Student: The target is a KOW domain-containing protein from the bacterium Tumebacillus, possibly just one domain of it, and the binder is an antibody Fv with a heavy and a light chain. Here are the two starting sequences.
Target: MRPHLGQIVLVTQGKETGNYAVIVGIPGPKTVLLADGAKRKSDAPKRKNLAHIQLLPHRDEVLTAELEQKGQVQNALLRGCLNRFKRSFVQSNDEAKRGSDLSGER
Starting antibody: VH: EVQLQESGPSLVKPSQTLSLTCSVTGDSSSIGVVSWIRKFPGNKLEYMGYIYIGGFEYYHPSLKSRISITRDTSKNQHYLQLSSVTTEDTATYYCANYSISYWGEGTLVTVSA VL: DIVLTQSPATLSVTPGDSVSLSCRASQSVEDDLHWYQQKSHESPRLLIKYASTLVSGIPSRFSGSGSGTDFTLSINSVETEDFGMYFCQQTYMGQITFGGGTKLEIK

A model of the two together, with the target as the first chain:
């Protein structure tokens, strides 16, 4: 599928494998620019091939509007966006898994 | 509101370098990326390019050897240089924000001996 | 390069008429197509983004439709302030091109 500005991705190859990041730029048809507002700050985004990421169906509207308007975004907004995503989707899976384990007790 | 204003010479001689400045003001004074577009006589628009945060750049293929886009974020200014101009570079030059939703007023540059 | 072909080149109408302006892409741009208006002695103004999303502050008589290669800008009941040039633009996969424009003029 096609990448979009503000879209959350999972990095699937390289040193940052397993990290979530945000698409902050699309410089060409096969590449994106990624940042997370922490290790990969917005003023030094990382170029990644589309084959090295998994596109996720999550896109923050406020962050996307900032990117479209200014071509840059504050690190705090990147971190906030990713933290809300992880809390909603990663942590929920962990809670459901823990609840299933608890129900297995005799 | 974002405001964009182009400035530079209105007349440039063939073979010289065209240099323009885009000044960004308003509540979005720290815009990191501007787009450059020009409009030729006859109402044809050409997207020229941008430079992205971290130094990644896009230039129209026909301009790639002659164009340079730079910025000074401390002054909220962005710069366009187009080298080796000919009369075919006569156009109104615009800067716009990254999504090209806000445009400057434009500045006419005539290339003439 | 993705080429955008706009038709007609000129459209002459009377205020109150409803009109449609066409933009065709040489390959699919999905919904990455946008419409601009430029009146005489003014800078272009964004009307429609992503084929069909009306930009805030643009009158509801403007609408956009289409996807892939075939797109339409519609003006329901043209007003005198609507005369000018209309351009489509695509931004598919980080590439940016403009159409040749349609001039909307008073009959």
């Amino acid at each position: 599928m096609r990448p979009h500005l503000g879209q959350i991705v999972l990095v699937t190859q390289g040193k940052e494998t397993g990290n979530y990041a945000v698409i902050v730029g699309i410089p060409g048809p096969k590449t994106v620019l990624l940042a997370d507002g922490a290790k990969r700050k917005s003023d030094a985004p990382k170029r990644k091939n589309l084959a090295h990421i998994q596109l996720l169906p999550h896109r923050d509207e406020v962050l996307t509007a900032e990117l479209e308007q200014k071509g840059q975004v504050q690190n705090a907004l990147l971190r906030g966006c990713l933290n809300r995503f992880k809390r909603s989707f990663v942590q929920s899976n962990d809670e459901a898994k823990r609840g299933s384990d608890l129900s297995g007790e005799r | 509101e974002v405001q964009l204003q182009e400035s530079g010479p209105s007349l440039v001689k063939p073979s010289q370098t065209l240099s323009l400045t885009c000044s960004v003001t308003g509540d979005s004074s720290s815009i990191g990326v501007v787009s450059w577009i020009r409009k030729f006589p006859g109402n044809k628009l050409e997207y020229m390019g941008y430079i992205y945060i971290g130094g990644f750049e896009y230039y129209h293929p026909s301009l790639k050897s002659r164009i340079s886009i730079t910025r000074d974020t401390s002054k909220n200014q962005h710069y366009l240089q187009l080298s080796s101009v000919t009369t075919e570079d006569t156009a109104t030059y615009y800067c716009a924000n990254y999504s090209i939703s806000y445009w400057g007023e434009g500045t006419l540059v005539t290339v003439s001996a | 390069d993705i080429v955008l072909t706009q038709s007609p080149a000129t459209l002459s109408v009377t205020p109150g008429d409803s009109v449609s302006l066409s933009c065709r892409a040489s390959q699919s741009v999905e919904d990455d197509l946008h419409w601009y208006q430029q009146k005489s002695h003014e800078s272009p103004r964004l009307l429609i983004k992503y084929a069909s999303t009306l930009v805030s502050g643009i009158p509801s008589r403007f609408s956009g439709s289409g996807s892939g290669t075939d797109f339409t800008l519609s003006i329901n009941s043209v007003e005198t302030e609507d005369f000018g040039m209309y351009f489509c633009q695509q931004t598919y996969m980080g590439q940016i091109t403009f159409g040749g424009g349609t001039k909307l003029e008073i009959k």
What kind of protein is this, and where does the antibody sit?

Tutor: KOW domains are small folds best known from ribosomal proteins and some transcription factors. The modelled site is a patch made mostly of loops, with pieces of strand and a short helical stretch. Target Arg2, Pro3 and Pro29 face the light chain. Target Val24, Leu33, Asp43, Pro45 and Arg47 lie under the second heavy loop, CDR-H2. Target Glu68 to Gln72 run beneath the first and third heavy loops, CDR-H1 and CDR-H3. Residues are numbered straight along each chain, not by an antibody scheme.

Student: How far can I trust what we say about each mutation?

Tutor: Everything here, structures and outcomes alike, is computed by a structural model: plausible, but not confirmed by any measurement. Each candidate is compared with the working design, which at first is the starting antibody. A candidate takes over only if it is predicted to bind better; otherwise the working design stays as it is.

Student: I'll begin in the third light loop, CDR-L3. Light Gly94 has only a marginal contact with target Ile26. Is the light G94D version a better binder than the working design?

Tutor: No, it is predicted to be a far poorer one. The model finds no reliable placement for the new Asp94 against the target. A likely reason is that a larger, charged side chain replaces the smallest residue beside a nonpolar neighbour, Ile26.

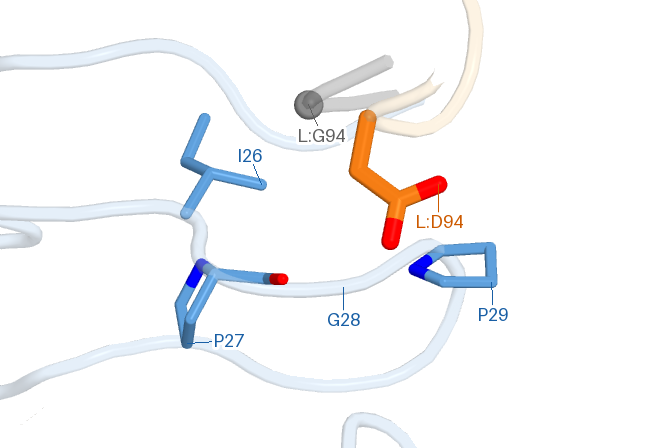
Light G94D near target Ile26, Pro27, Gly28 and Pro29, with the old side chain in gray, the new one in orange and the target's residues in blue. Each close-up shows one of several predicted models, with close polar atoms joined by dashes; some don't hold up in repeat predictions, and the text doesn't count them.

Student: Light Asp32, in CDR-L1, forms a salt bridge with target Arg2. Does light D32Q hurt the antibody's binding?

Tutor: Yes, the prediction is weaker binding. Gln32 still rests against Arg2, but the salt bridge is gone. Glutamine is polar yet uncharged, so the loss of a negative charge facing a positive one probably accounts for the drop.

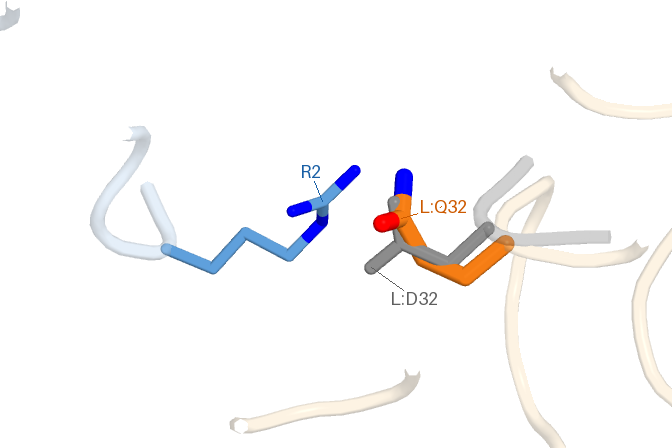
Light D32Q beside target Arg2.

Student: On the heavy chain, Phe56 in CDR-H2 lies against target Leu33, Pro45 and Arg47. Compare the heavy F56Y candidate with the working design: which is expected to bind more tightly?

Tutor: Neither; they look equivalent in the predictions. Tyr56 keeps its contact with Leu33 and Arg47, and its side chain gains a hydrogen bond to the backbone of Pro45. The aromatic ring is retained, which may be why little changes, and the extra hydrogen bond brings no visible advantage.

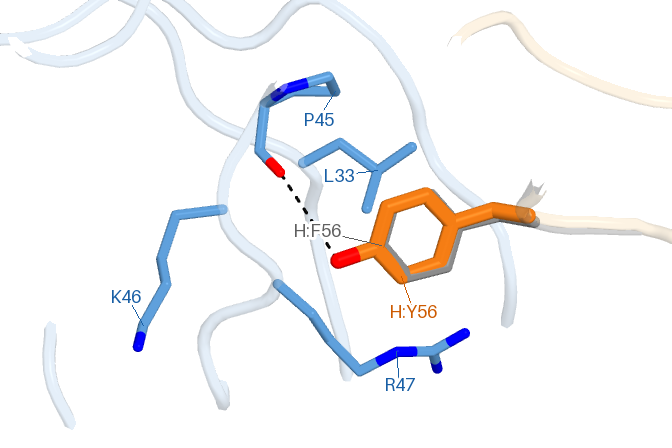
Heavy F56Y with target Leu33, Pro45, Lys46 and Arg47.

Student: Heavy Ile53, also in CDR-H2, touches target Asp43 and Gln72. What happens to affinity when heavy I53V is introduced?

Tutor: Predicted affinity holds steady. Val53 keeps the contact with Asp43 but loses the one with Gln72. Valine is a slightly smaller hydrophobic residue, so the change is mild, and the lost contact seems to matter little.

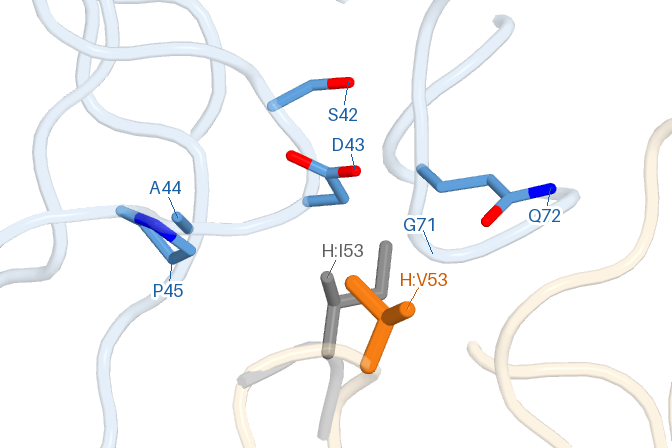
Heavy I53V with target Ser42, Asp43, Ala44, Pro45, Gly71 and Gln72.

Student: Heavy Ile31 sits in CDR-H1 and leans on target Lys70. Is the heavy I31W version a better binder than the working design?

Tutor: Yes, it is predicted to be the better binder, so Trp31 is carried forward. The Trp covers both Gln69 and Lys70. Around it, heavy Asp27 gains a salt bridge with Lys70, heavy Ser29 a hydrogen bond to Lys70, and heavy Tyr98 a backbone-to-backbone hydrogen bond with Gln69. Two hydrogen bonds disappear: heavy Asn97 to the backbone of Gln69, and light Tyr50 to Glu68. The larger aromatic surface plausibly helps, though the model can't separate its share from that of the shifts around it.

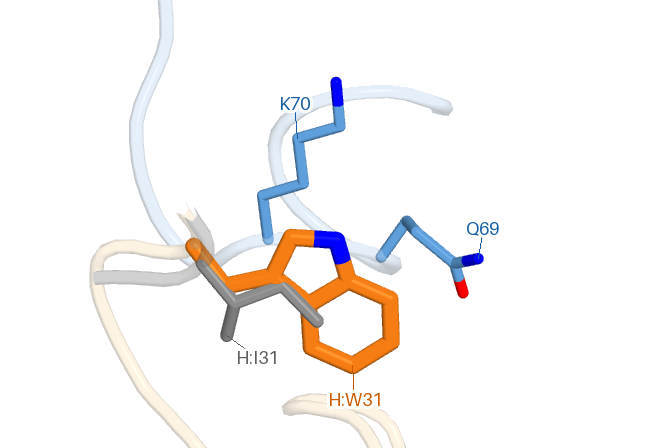
Heavy I31W with target Gln69 and Lys70.

Student: In this working design, heavy Tyr52 in CDR-H2 touches target Val24, Leu33 and Pro45, and its side chain hydrogen-bonds to the backbone of Val24. Does heavy Y52F hurt binding?

Tutor: No, predicted binding is essentially unchanged. Phe52 keeps only the contact with Leu33. Phenylalanine is tyrosine without the hydroxyl, so that group, and the hydrogen bond it allows, appears dispensable here.

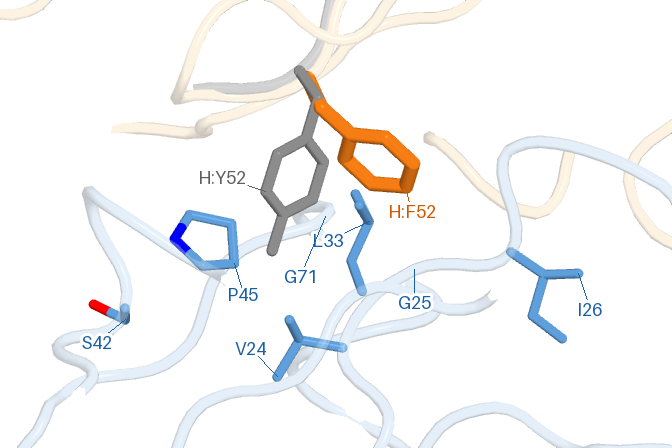
Heavy Y52F with target Val24, Gly25, Ile26, Leu33, Ser42, Pro45 and Gly71.

Student: Back to heavy Ile53, which still touches target Asp43 and Gln72. Compare the heavy I53L candidate with the working design: which should bind more tightly?

Tutor: Neither, as far as the model can tell. Leu53 makes the same two contacts, while light Met93, some way off, loses its contact with Arg2. Leucine and isoleucine are equal in size and both hydrophobic, which fits a neutral result.

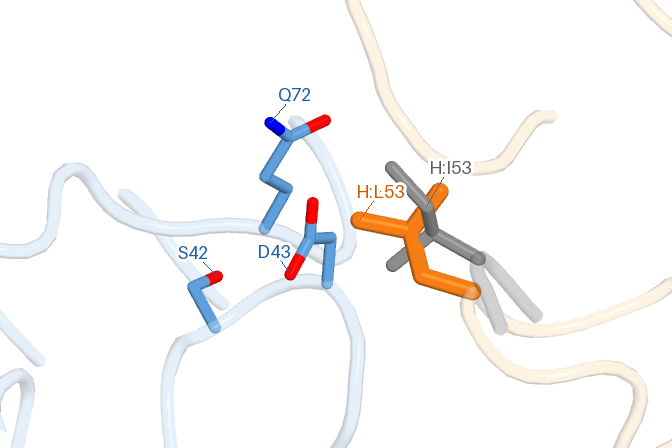
Heavy I53L with target Ser42, Asp43 and Gln72.

Student: Light Asp32 still holds its salt bridge with target Arg2. What happens to affinity if it becomes methionine, light D32M?

Tutor: Affinity is predicted to fall. Met32 lies against Arg2 but can't pair with its charge. This matches D32Q: whether the neutral replacement is polar or hydrophobic, losing the acid seems to cost binding.

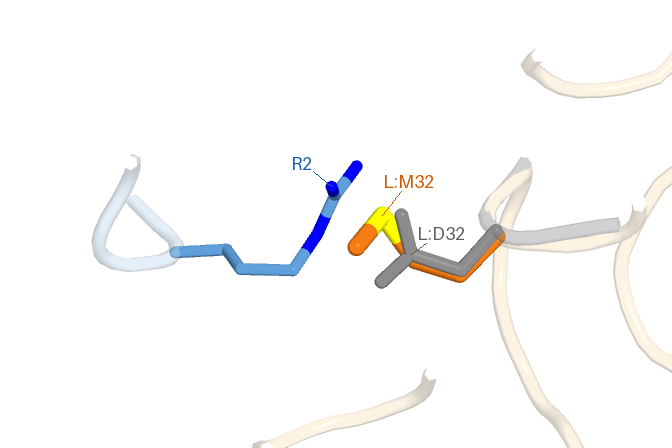
Light D32M beside target Arg2.

Student: Light Met93, in CDR-L3, touches target Arg2, Pro3 and Pro29. Is the light M93L version a better binder than the working design?

Tutor: No, the two are predicted to be on par. Leu93 stays against Pro3 and Pro29 but gives up Arg2. One hydrophobic side chain replaces another, so the contact with the prolines probably survives for that reason.

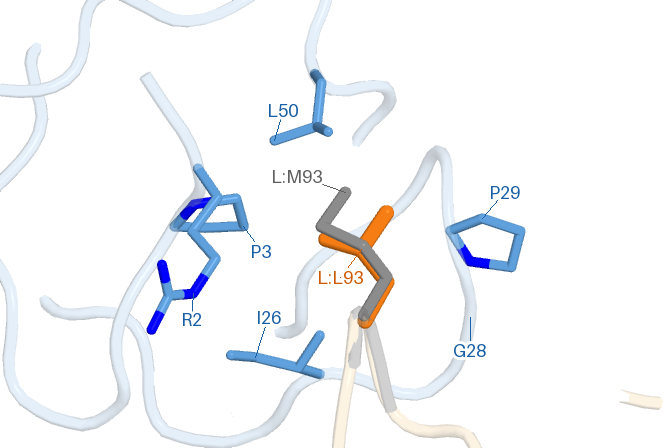
Light M93L with target Arg2, Pro3, Ile26, Gly28, Pro29 and Leu50.

Student: And an aromatic ring at the same place, where light Met93 meets Arg2, Pro3 and Pro29? Does light M93F hurt binding?

Tutor: No, the model sees essentially no change. Phe93 reaches all three of the residues that Met93 does. Along with M93L, this suggests that the position accepts hydrophobic side chains of differing shape without favouring one.

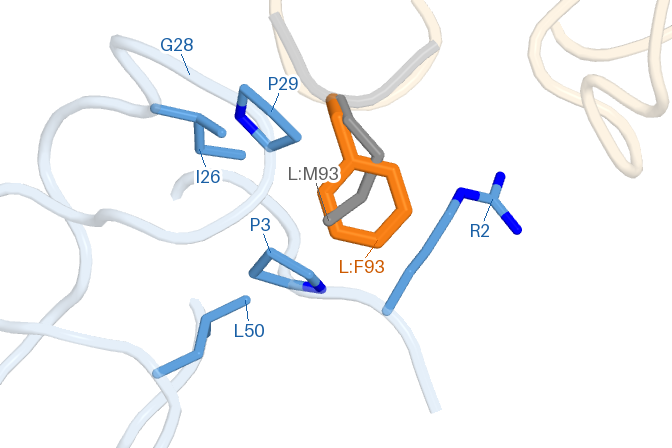
Light M93F with target Arg2, Pro3, Ile26, Gly28, Pro29 and Leu50.

Student: In CDR-H3, heavy Asn97 now hydrogen-bonds to target Gln69 and lies against it. Compare the heavy N97Q candidate with the working design: which is expected to bind more tightly?

Tutor: The working design, by a wide margin. Gln97 has only faint contact with Gln69 and Lys70. Three CDR-H1 contacts also go: the hydrogen bonds of heavy Ser29 and of the Gly32 backbone to Lys70, and Trp31's contact with Gln69. Heavy Tyr52 gains a hydrogen bond to the backbone of Ser42, and heavy Ser99 a contact with Gln69, but these don't make up for it. Glutamine carries the same amide on a longer side chain, so the extra length is the likely problem.

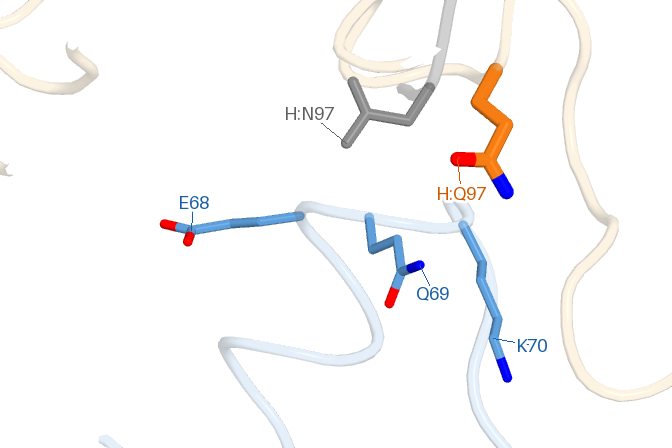
Heavy N97Q with target Glu68, Gln69 and Lys70.

Student: Heavy Ser29, in CDR-H1, hydrogen-bonds to target Lys70. What happens to affinity when heavy S29Y is introduced?

Tutor: Affinity is predicted to fall. Tyr29 lies against Lys70 and Gln74 and hydrogen-bonds to Gln74, but the hydrogen bond to Lys70 is lost. That loss may contribute, yet the new contacts look favourable, so the contacts alone don't fully explain the drop.

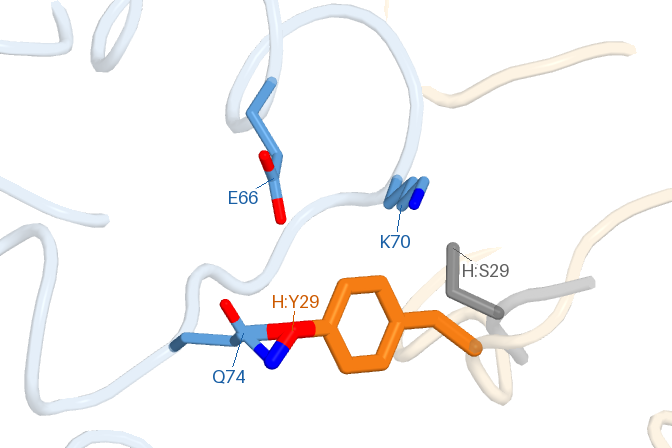
Heavy S29Y with target Glu66, Lys70 and Gln74.

Student: Heavy Ile53 again, still against Asp43 and Gln72. Is the heavy I53T version a better binder than the working design?

Tutor: No, they are predicted to be on par. Thr53 keeps Asp43 and loses Gln72, just as Val53 does. Threonine is close to valine in size but more polar, so neither that polarity nor the Gln72 contact seems decisive.

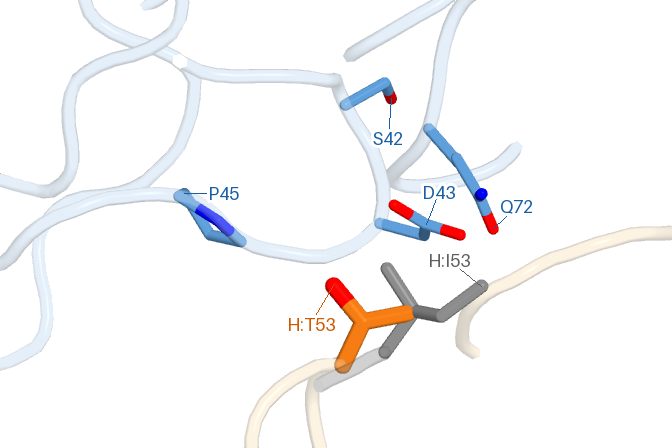
Heavy I53T with target Ser42, Asp43, Pro45 and Gln72.

Student: Heavy Tyr52 touches Val24, Leu33 and Pro45 and hydrogen-bonds to the backbone of Val24. Y52F removes just the hydroxyl; does heavy Y52V, which removes the ring too, hurt binding?

Tutor: Yes, it is predicted to weaken binding. Val52 keeps no lasting contact with the target. Since Phe52 is tolerated and Val52 isn't, the large aromatic ring is probably what counts at this position.

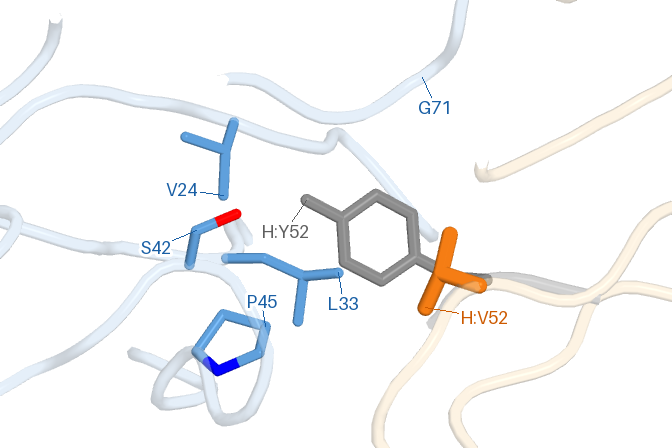
Heavy Y52V with target Val24, Leu33, Ser42, Pro45 and Gly71.

Student: Heavy Phe56 now touches target Leu33 and Arg47. Compare the heavy F56M candidate with the working design: which should bind more tightly?

Tutor: Neither; the model rates them as equivalent. Met56 keeps both contacts and adds Pro27. Next to it, Tyr52 moves its hydrogen bond from the backbone of Val24 to that of Ile26, and exchanges contact with Val24 and Pro45 for contact with Pro27. Methionine is also large and hydrophobic, which may be all that this position needs.

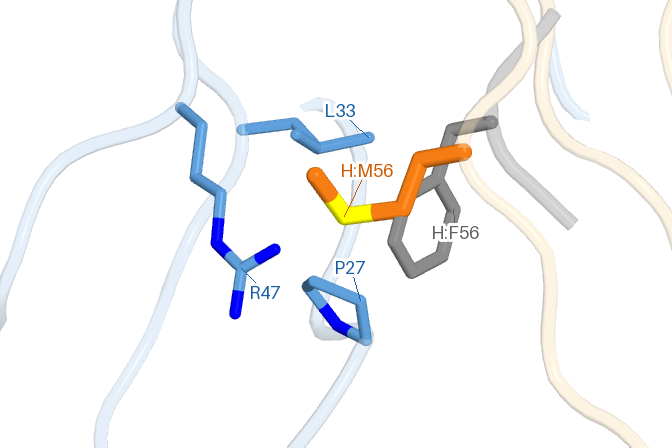
Heavy F56M with target Pro27, Leu33 and Arg47.

Student: Valine, leucine and threonine all leave predicted binding unchanged at heavy 53, where Ile53 meets Asp43 and Gln72. What happens to affinity with a proline, heavy I53P?

Tutor: Affinity is predicted to rise, and Pro53 joins Trp31 in the working design. Pro53 touches the same two residues as Ile53. The visible difference is at heavy Tyr52, whose hydrogen bond moves from the backbone of Val24 to that of Ile26, and which now touches Ile26 and Pro27 instead of Val24 and Pro45. Proline stiffens the backbone, which may help this loop hold a good shape, but the contacts don't settle the matter.

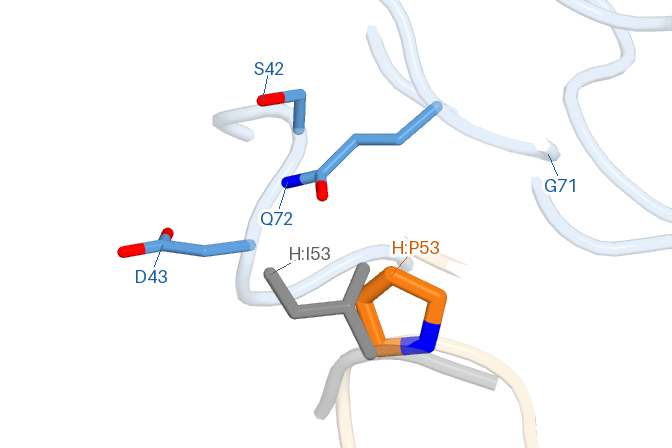
Heavy I53P with target Ser42, Asp43, Gly71 and Gln72.

Student: Heavy Asn97 still hydrogen-bonds to Gln69 and lies against it. Is the heavy N97L version, with no amide at all, a better binder than the working design?

Tutor: No, it is predicted to be a far poorer binder. Leu97 makes only slight contact with Gln69 and Lys70. As with N97Q, Ser29 and the Gly32 backbone lose their hydrogen bonds to Lys70, and Trp31 leaves Gln69. Trp31 does reach Gln72, and heavy Ser101 gains a hydrogen bond to the backbone of Gln69 and a contact with that residue. Leucine can't hydrogen-bond through its side chain, which probably explains much of the loss.

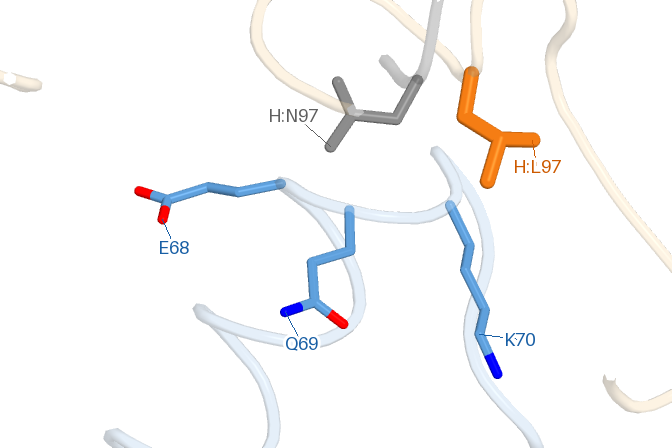
Heavy N97L with target Glu68, Gln69 and Lys70.

Student: Heavy Tyr50, at the start of CDR-H2, only grazes target Ile26. Does heavy Y50R hurt binding?

Tutor: No, it is predicted to help, and by a large step, so Arg50 is carried forward. Its side chain hydrogen-bonds to the backbone of Ile26. Heavy Gly54 also gains a backbone-to-backbone hydrogen bond with Asp43, and light Gln95 a contact with Pro29. A long, polar, charged side chain probably finds a partner here that tyrosine doesn't, though the accompanying gains may share the credit.

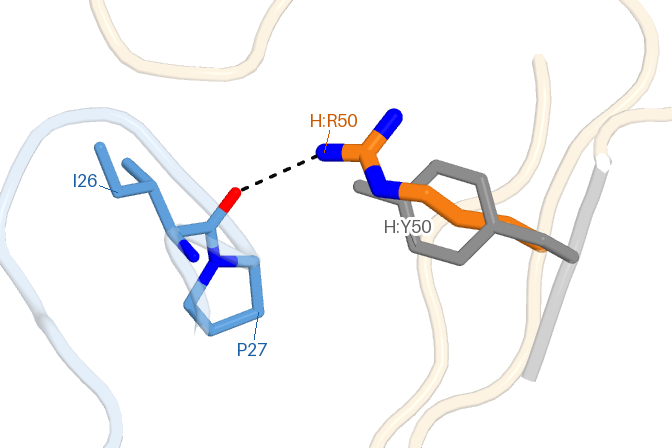
Heavy Y50R with target Ile26 and Pro27.

Student: Which design is the best overall, then?

Tutor: The one carrying heavy I31W, I53P and Y50R together, with the light chain unchanged. It is predicted to bind far better than the starting antibody.
Final antibody: VH: EVQLQESGPSLVKPSQTLSLTCSVTGDSSSWGVVSWIRKFPGNKLEYMGRIYPGGFEYYHPSLKSRISITRDTSKNQHYLQLSSVTTEDTATYYCANYSISYWGEGTLVTVSA VL: DIVLTQSPATLSVTPGDSVSLSCRASQSVEDDLHWYQQKSHESPRLLIKYASTLVSGIPSRFSGSGSGTDFTLSINSVETEDFGMYFCQQTYMGQITFGGGTKLEIK

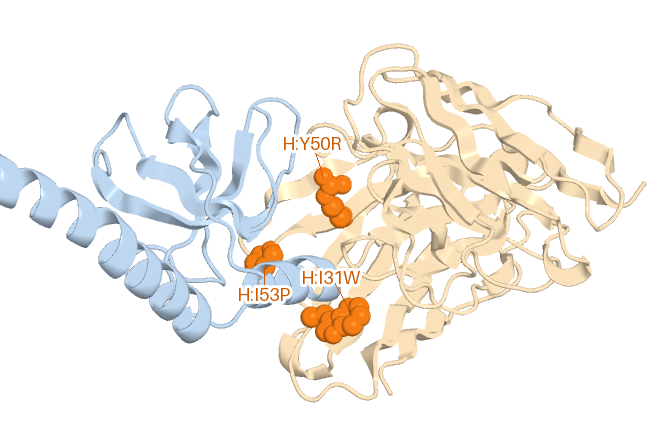
The whole final complex, with the target in pale blue, the binder in pale orange and the side chains that differ from the start as orange spheres.

Student: So what does this target want from a binder?

Tutor: On the light chain, the predictions favor an acid at position 32 to pair with target Arg2; both neutral replacements lose ground. Glu30 and Asp31 bridge the same arginine, but they are untested. Position 93 accepts Met, Leu or Phe, so a hydrophobic side chain is enough there. Asp at position 94 is best avoided.

On the heavy chain, Asn97 is the most demanding position tested: it seems to need both its amide and its short length to meet Gln69. Trp31 is favored over Ile against Gln69 and Lys70, and Ser29 over Tyr. Position 52 needs an aromatic ring, with or without the hydroxyl, while position 56 takes Phe, Tyr or Met. Position 53 is tolerant, yet only proline improves on isoleucine, for reasons that remain unclear. Arg50 is strongly favored, most likely for its hydrogen bond to the backbone of Ile26. The things to avoid are neutralizing the acid that faces Arg2, altering Asn97, and trimming the ring at position 52.